Recognition of a strand and its neighbouring loops by a nanobody

A site built from strands and loops poses a mixed chemical problem. Its backbone polar groups need partners when water is displaced, while the side chains between them offer nonpolar surface and scattered charge. Such a site on a DUF4907 domain-containing protein from Bacteroidaceae was the target for a 122-residue nanobody. All structures and binding effects described here were computed, and none was measured.

Target sequence: MKQTHQASTGILLLMSLCLCFCTGRKMQDRQQLFTCSPFPTAQGYGYVILQGSDTLIYQPFIPAIGGRRTFPTETQAKNTGQLVVQKLSEGKSPTLTREEVQNCLNKNSH

Starting nanobody: QVQLQESGGGSVQAGGSLKLSCAASGRTISKDTIGWFRQAPGQDREFVATISSRGTTLYADSVKGRFTISRDNAKNTGYLQMNSLKPEDTAVYYCAAWRGPFAVDVSNFDYWGQGTQVTVSS

Predicted starting complex, target first:
Amino acid sequence: MKQTHQASTGILLLMSLCLCFCTGRKMQDRQQLFTCSPFPTAQGYGYVILQGSDTLIYQPFIPAIGGRRTFPTETQAKNTGQLVVQKLSEGKSPTLTREEVQNCLNKNSH
Amino acid sequence: QVQLQESGGGSVQAGGSLKLSCAASGRTISKDTIGWFRQAPGQDREFVATISSRGTTLYADSVKGRFTISRDNAKNTGYLQMNSLKPEDTAVYYCAAWRGPFAVDVSNFDYWGQGTQVTVSS
């Protein structure tokens, strides 16, 4: 009973095509959609980082610089949170250094 | 009043392991986000790991794969398992908590422990 060679070849081709197609879809579906949403506070602005619809990081204050000071502008909050999104999308820790935060605050502060 | 007390610090050689505990009193922390932070001399306090009330975790890049944050809500206690320790891990480790969404920055946390020294020698 050696008829299985052709059937095995056909099954292997179908399974190989299915695996490639499914793997490609899963990898694309597994790309995390990180987004930044700035929000107003009583004294200024903060940001949230979302993964899909879930809040991953809640940041009402300027990170890294100490104290509980809010961002003076929505643009500064969004620019800073977008750096966090970039880090997460690269598979890095979402934390920021003091220097990184200061750079975000100084850009487009006017 | 709410108190967080770290324990489990000490001295180990590189490659060793320690498990830190953060016992909370004066408040049930089951709805809190728990964080671990560390501070080496002359440096800012830096994020190590956080765990949400729902068990979601995040780690600093420098500790991923080596450290594991966990919690036992029945014991009102958070934990940090530290494996494959390096001299660069030498710092005072602080436990922190706050009743709010998941967070990674020191500014989010309302309650802090006094810290426990971890020293890793080569």
């Amino acid at each position: 009973m050696k008829q299985t060679h052709q059937a095995s070849t056909g099954i292997l081709l179908l399974m190989s095509l299915c695996l490639c197609f499914c793997t490609g879809r899963k990898m694309q579906d597994r790309q995390q959609l990180f987004t930044c949403s700035p929000f107003p506070t009583a004294q200024g602005y903060g940001y949230v980082i979302l993964q899909g619809s879930d809040t991953l990081i809640y940041q009402p204050f300027i990170p890294a610089i100490g104290g509980r000071r809010t961002f003076p502008t929505e643009t500064q909050a969004k620019n800073t949170g977008q750096l966090v999104v970039q880090k997460l999308s690269e598979g890095k820790s979402p934390t920021l250094t003091r220097e990184e935060v200061q750079n975000c605050l100084n850009k487009n502060s006017h | 009043q709410v108190q967080l007390q770290e324990s489990g610090g000490g001295s180990v050689q590189a490659g060793g392991s320690l498990k830190l505990s953060c016992a909370a009193s004066g408040r049930t922390i089951s709805k809190d986000t728990i964080g671990w932070f560390r501070q080496a001399p002359g440096q800012d306090r830096e994020f190590v790991a956080t765990i949400s009330s729902r068990g979601t975790t995040l780690y600093a890049d420098s500790v991923k794969g080596r450290f594991t944050i966990s919690r036992d809500n029945a014991k009102n206690t958070g934990y940090l398992q530290m494996n494959s320790l390096k001299p660069e891990d030498t710092a005072v480790y602080y436990c922190a908590a706050w009743r709010g969404p998941f967070a990674v920055d020191v500014s989010n946390f309302d309650y802090w422990g006094q810290g426990t020294q971890v020293t890793v020698s080569s």

Residues are numbered sequentially along each chain, without an antibody numbering scheme. In the starting model, the binder's CDR3 loop lay against the target's strand at Leu56 to Gln59 and reached along the following loop to Arg68. Its CDR2 and framework met a second stretch of the target, from Gly91 to Arg98. Each step mutated the current lead, initially this starting design.

The first step evaluated D105L, and the resulting binder was predicted to bind far more weakly than the current lead. Asp105, in CDR3, had rested against the target's Pro63 and hydrogen-bonded to the backbone of Ala64. Leucine cannot make that side-chain bond, a plausible cause of the loss, although the variant had no reliable pose to inspect.

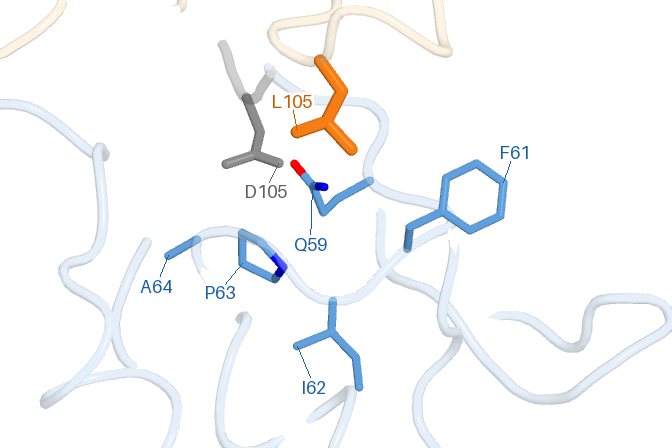
D105L beside target Gln59 and Phe61 to Ala64, with the old side chain in gray, the new one in orange and the target's residues in blue. Throughout, dashed lines are the polar contacts of just the one model drawn; the text follows the consensus of the predictions, so the two can differ.

D105F was expected to lower affinity sharply. An aromatic ring can stack on proline, but any such benefit at the target's Pro63 apparently failed to offset the added bulk and the missing polar group. The complex could not be modelled with confidence.

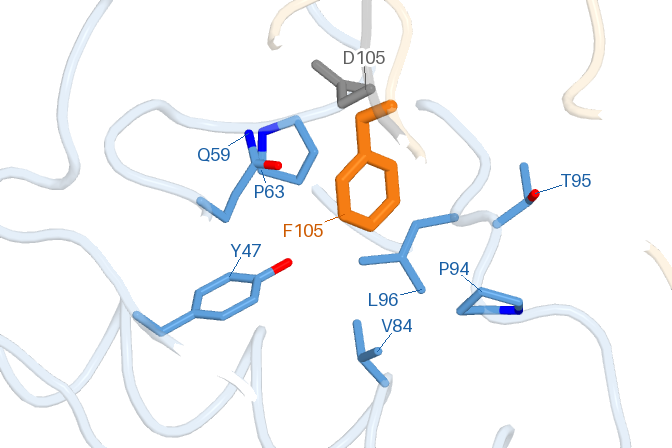
D105F with target Gln59, Pro63, Pro94 and Thr95.

The N108G variant was predicted to bind about as well as the current lead. Asn108, also in CDR3, had hydrogen-bonded to the backbone of the target's Tyr58. Glycine only grazed target Arg68, while the binder's Phe102 gained contact with target Ile57. The asparagine's bond thus seemed dispensable, but the lead was kept.

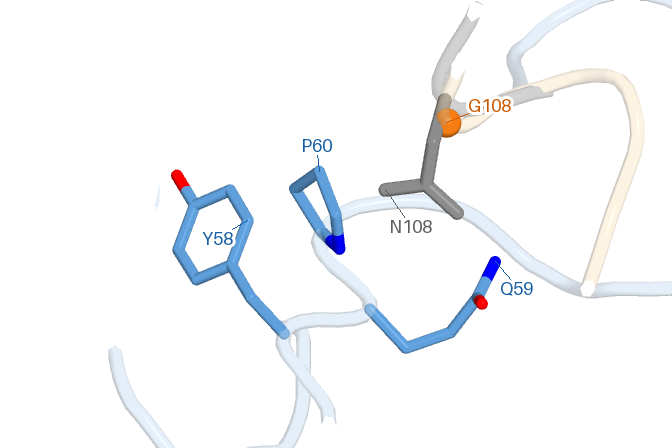
N108G with target Tyr58, Gln59 and Pro60.

Given Y59V and F109H together, the binder was predicted to bind worse. Tyr59 in CDR2 had only brushed the target's Ser93, and Phe109 in CDR3 had bonded through its backbone to target Arg68. With no dependable pose, the loss could not be assigned to either mutation.

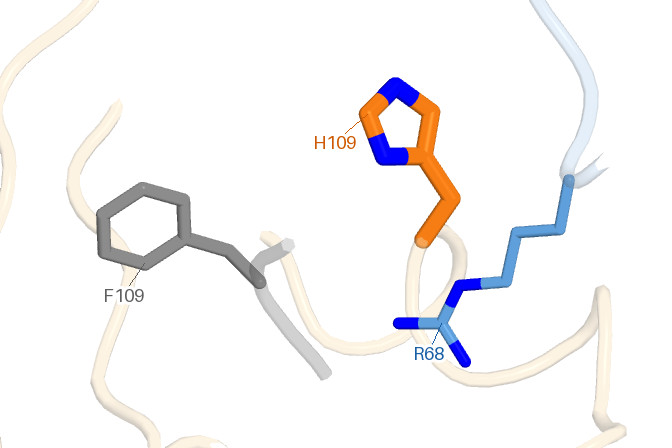
F109H near target Arg68, with the variant laid onto the earlier design's pose.

For Y59F alone, the prediction was roughly unchanged affinity. Phenylalanine skimmed the target's Ser93 just as tyrosine had, suggesting that the hydroxyl contributed little at this edge of the interface. The mutation was not retained.

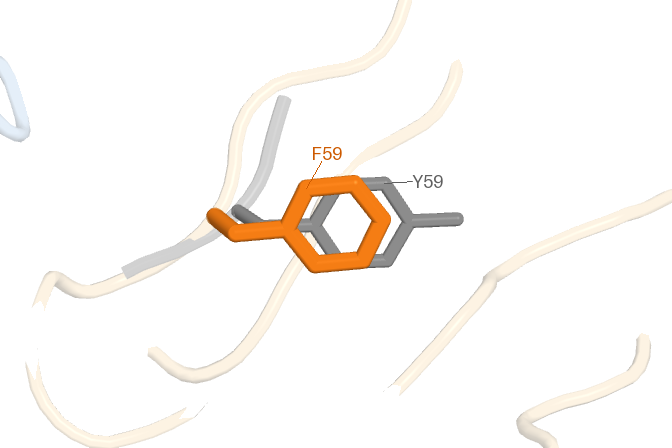
Y59F, with no target residue close enough to be drawn.

The next step evaluated S107H with F109Y, and predicted binding was weaker. Ser107 in CDR3 had hydrogen-bonded to the target's Gln59, lain against Phe61 and bonded through its own backbone to Arg68. Histidine may have been too large for that niche, but the pose was uncertain and the tyrosine could also have been responsible.

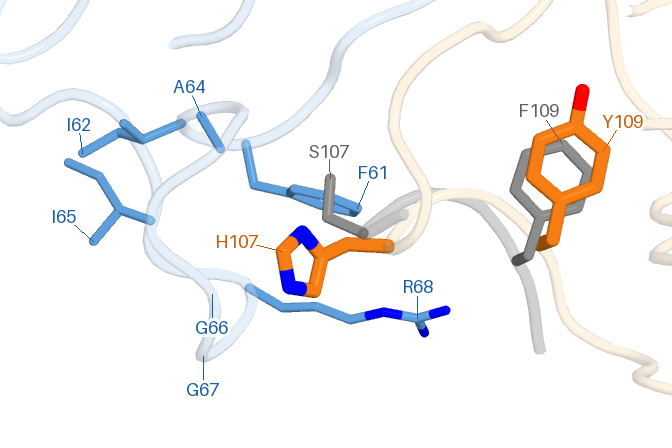
S107H and F109Y with target Phe61, Ala64, Gly67 and Arg68.

D105Y was expected to reduce affinity greatly. Tyrosine can hydrogen-bond, but its hydroxyl lies well beyond the reach of aspartate and was probably a poor substitute at the backbone of the target's Ala64. No trustworthy pose emerged.

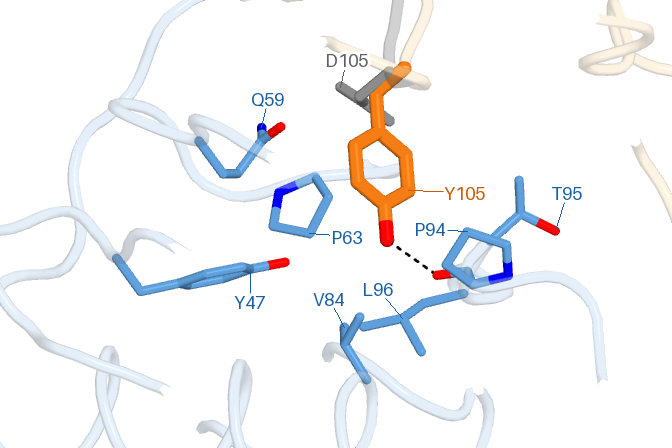
D105Y with target Tyr47, Gln59, Pro63 and Pro94.

The variant carrying N108I and F109L was predicted to bind less tightly than the current lead. Isoleucine removed the amide that had bonded to the target's Tyr58, and leucine replaced the binder's ring near target Arg68. Since glycine had been tolerated at 108, loss of the amide seemed an unlikely cause, but the model was too uncertain to say more.

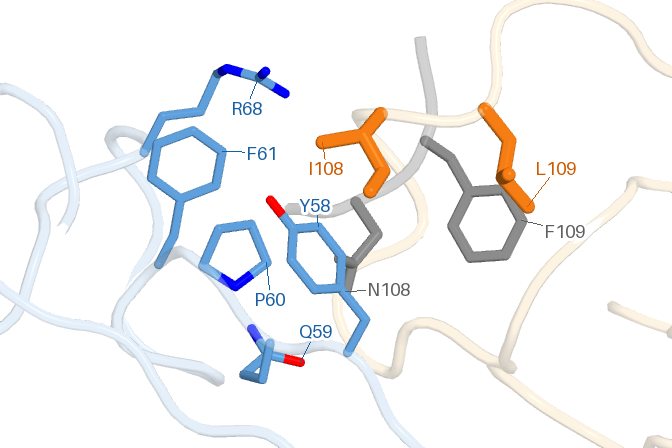
N108I and F109L with target Tyr58 to Phe61 and Arg68.

With D105N, the binder was expected to bind much worse, and it had no convincing pose. Asparagine keeps nearly the shape of aspartate but loses the charge, so bulk alone could not account for the results at this position. The carboxylate itself appeared important, perhaps as a strong acceptor for the backbone NH of the target's Ala64.

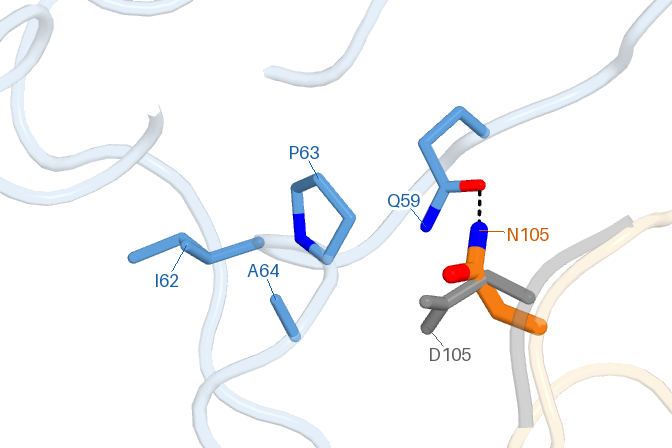
D105N with target Gln59, Ile62, Pro63 and Ala64.

D105G combined with F109R gave a predicted loss of affinity. Glycine removed the side chain that had met the target's Pro63 and Ala64, and arginine put a positive charge near target Arg68. Either could have been costly. The loss was milder than with the single mutations at 105, a difference the unreliable pose left unexplained.

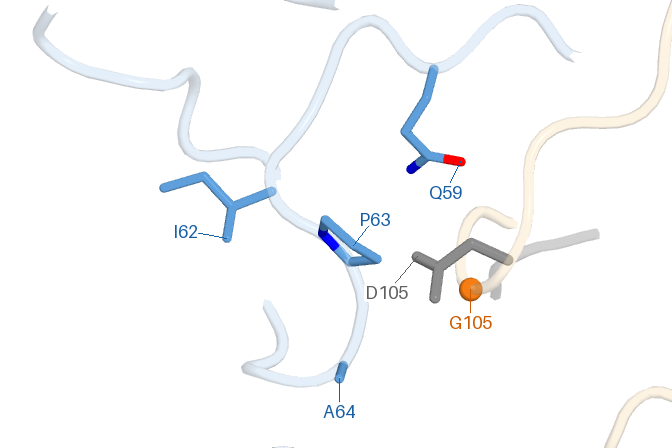
D105G with target Gln59, Ile62, Pro63 and Ala64.

F109L was then evaluated alone, and this binder was predicted to bind more weakly than the current lead. The bond from Phe109 to the target's Arg68 used backbone atoms that leucine also has, so that contact did not explain the result, and the new pose was uncertain. The ring may have supported the shape of CDR3. This mutation could by itself have accounted for the earlier loss alongside N108I.

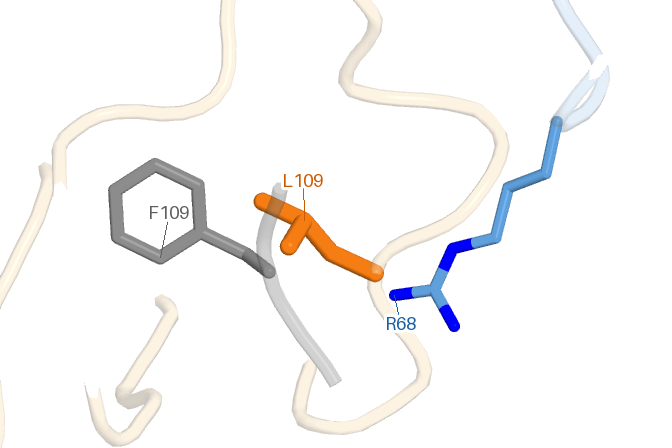
F109L near target Arg68, with the variant laid onto the earlier design's pose.

V104K was expected to lower affinity severely. Val104 in CDR3 had sat against the target's Pro94, a natural partner for a compact nonpolar group. Lysine is long and costly to strip of water, which probably suited that surface poorly, though no pose could be assigned with confidence.

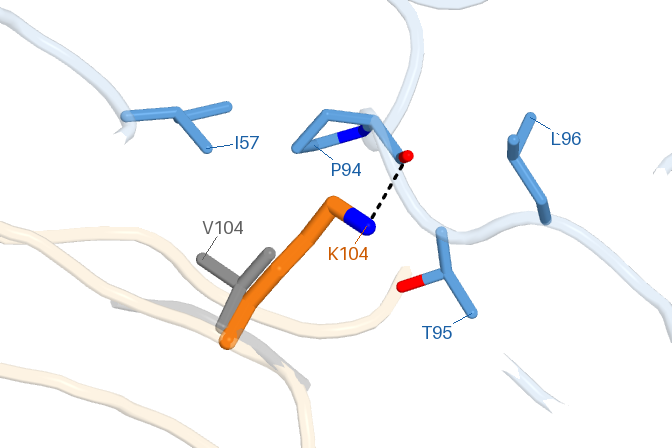
V104K with target Ile57, Pro94, Thr95 and Leu96.

The L58R variant was predicted to bind far less tightly than the current lead. The binder's Leu58, in CDR2, had also leaned on the target's Pro94. The variant's pose was unreliable, but the result again suggested that this nonpolar patch resisted a long, charged side chain.

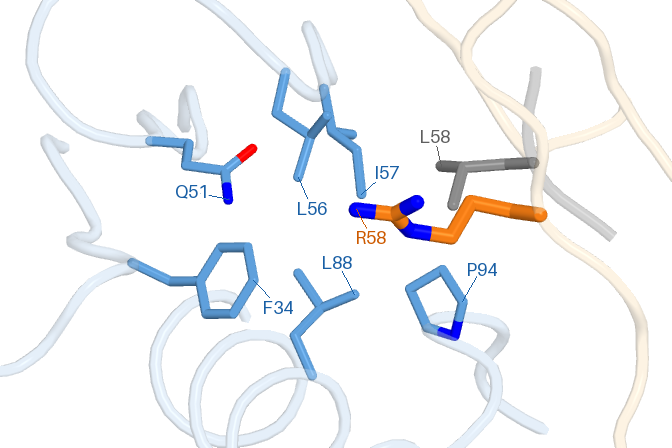
L58R with target Leu56, Ile57, Leu88 and Pro94.

Given N108R and D110E, the binder was predicted to bind much worse. Asp110 in CDR3 had formed a salt bridge with the target's Arg68. Glutamate kept the charge but lengthened its reach, while arginine replaced the amide at target Tyr58 with a bulky cation. Without a credible pose or either mutation alone, their effects could not be separated.

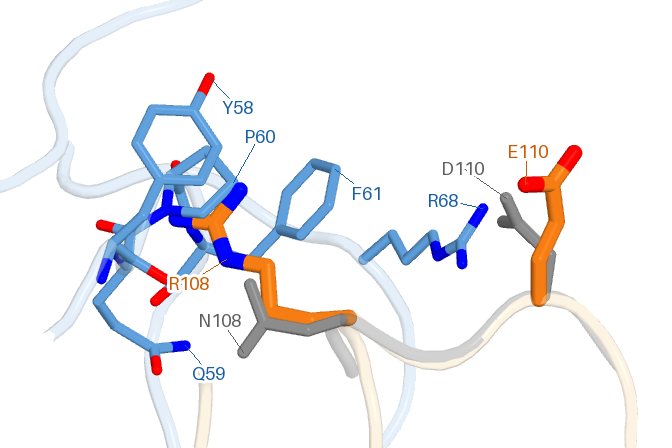
N108R and D110E with target Tyr58 to Phe61 and Arg68, the variant being laid onto the earlier design's pose.

F102M gave a large predicted gain in affinity and became the current lead. Like phenylalanine, methionine at this CDR3 position packed against the target's Leu56 and paired backbone to backbone with Tyr58. The unchanged partners did not explain the gain. A flexible chain may simply have fitted beside the strand better than a rigid ring.

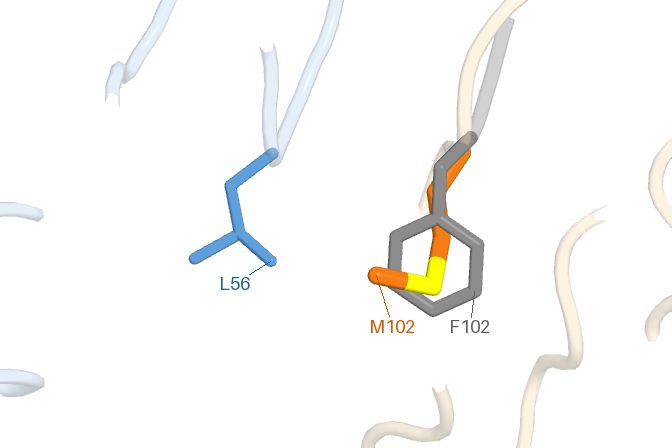
F102M with target Leu56.

V104T and F109L were evaluated on this Met102 background, and predicted binding was far weaker. Val104, which in the current lead packed against the target's Thr95, gave way to a threonine that scarcely reached Pro94 or Thr95, and Leu109 only grazed target Arg68. The binder's Trp98 lost target Tyr58, and its Ser107 lost Phe61. New contacts did not compensate: binder Arg54 formed a salt bridge with target Asp54, Pro101 met target Ile57, and Met102 paired with the backbone of target Leu56. A hydroxyl may have been unwelcome at 104, but F109L had already been unfavorable alone.

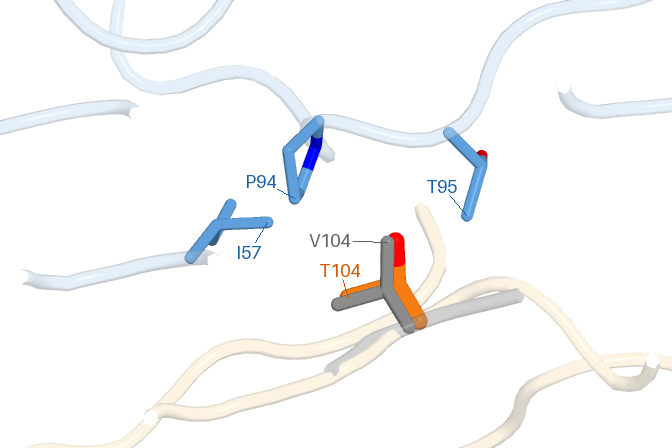
V104T with target Ile57, Pro94 and Thr95.

M102L together with N108V was expected to raise affinity, and both were carried into the current lead. Leu102 preserved the packing on the target's Leu56 and the backbone pairing with Tyr58. Val108 exchanged asparagine's hydrogen bond for packing against target Gln59 and Pro60. That snug contact was an attractive explanation, but neither mutation was tested alone.

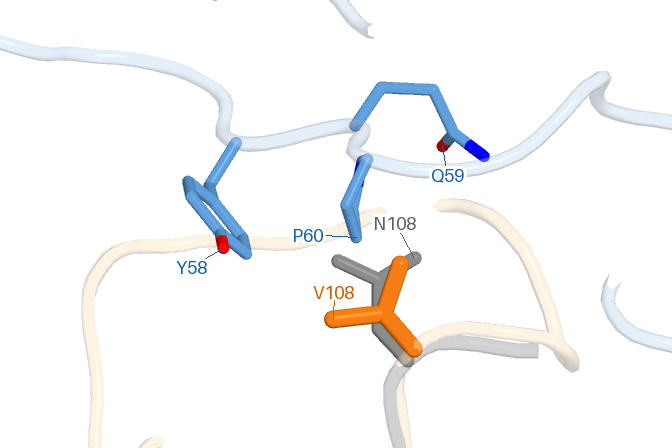
N108V with target Tyr58, Gln59 and Pro60.

The V108L variant was predicted to bind much less tightly than the current lead. Leucine's contacts shifted from the target's Gln59 and Pro60 to Pro60 and Phe61. The binder's Ser107 lost its hold on Gln59 and Phe61, and its Asp105 left the backbone of Ala64 to bond with Gln59. The longer side chain appeared to have displaced its neighbours.

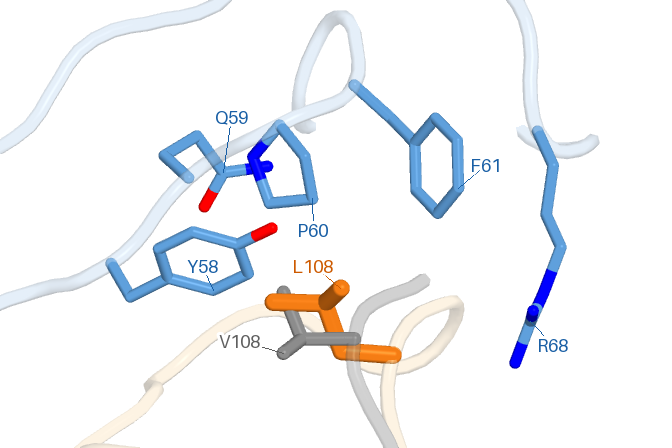
V108L with target Tyr58 to Phe61 and Arg68.

With S107G, the binder was expected to bind far worse. Glycine kept the backbone bond to the target's Arg68 but lost serine's contacts with Gln59 and Phe61. The binder's Asp105 again turned to Gln59, abandoning Pro63 and Ala64, and its Val108 slipped off Gln59. New backbone bonds, from binder Tyr59 to target Ser93 and binder Leu102 to target Leu56, did not make up the difference. Serine seemed to hold this part of CDR3 in register.

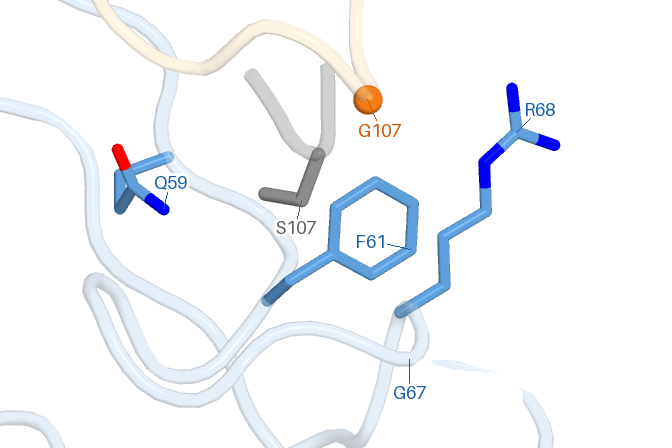
S107G with target Gln59, Phe61, Gly67 and Arg68.

The best design overall therefore differed from the start by F102L and N108V. It had a confidently modelled interface and was predicted to bind far more strongly than the starting nanobody.

Final nanobody: QVQLQESGGGSVQAGGSLKLSCAASGRTISKDTIGWFRQAPGQDREFVATISSRGTTLYADSVKGRFTISRDNAKNTGYLQMNSLKPEDTAVYYCAAWRGPLAVDVSVFDYWGQGTQVTVSS

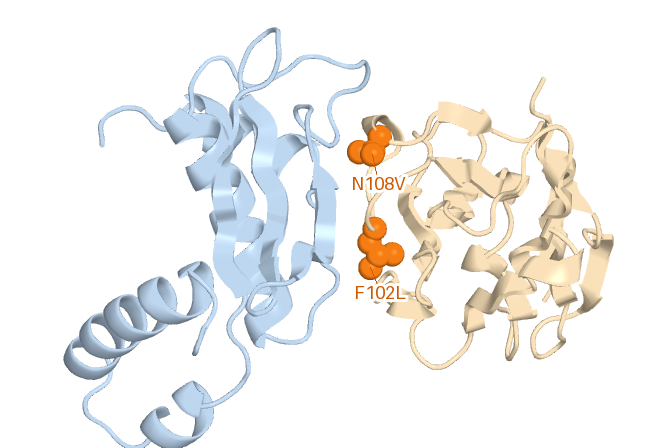
The whole final complex, with the target in pale blue, the binder in pale orange and the side chains that differ from the start as orange spheres.

For this target, the predictions favored a CDR3 with small polar anchors and closely fitted aliphatic groups. The binder's Asp105 served the target's Ala64 backbone, and neither an amide nor a larger residue could replace it. Ser107 suited target Gln59 and Phe61, with neighbouring contacts lost when it was removed. Position 102 favored methionine, or leucine in the company of Val108, against target Leu56, with its backbone paired to Tyr58. At 108, valine fitted target Gln59 and Pro60, whereas leucine was disruptive. Phe109 and Asp110 were best left in place beside target Arg68, although Asp110 was never varied alone.

The binder's Leu58 and Val104, which both met target Ile57 in the final model, were best kept nonpolar, and positive charge was disfavored at each. Other contacts persisted untested: binder Trp98 and Pro101 on target Tyr58, and framework Asp44, Phe47, Asp61 and Lys64 on target Arg98, Thr95, Ser93 and Gly91, respectively. Above all, the predictions favored avoiding any change, even in a neighbouring residue, that drew the binder's Asp105 and Ser107 away from their partners.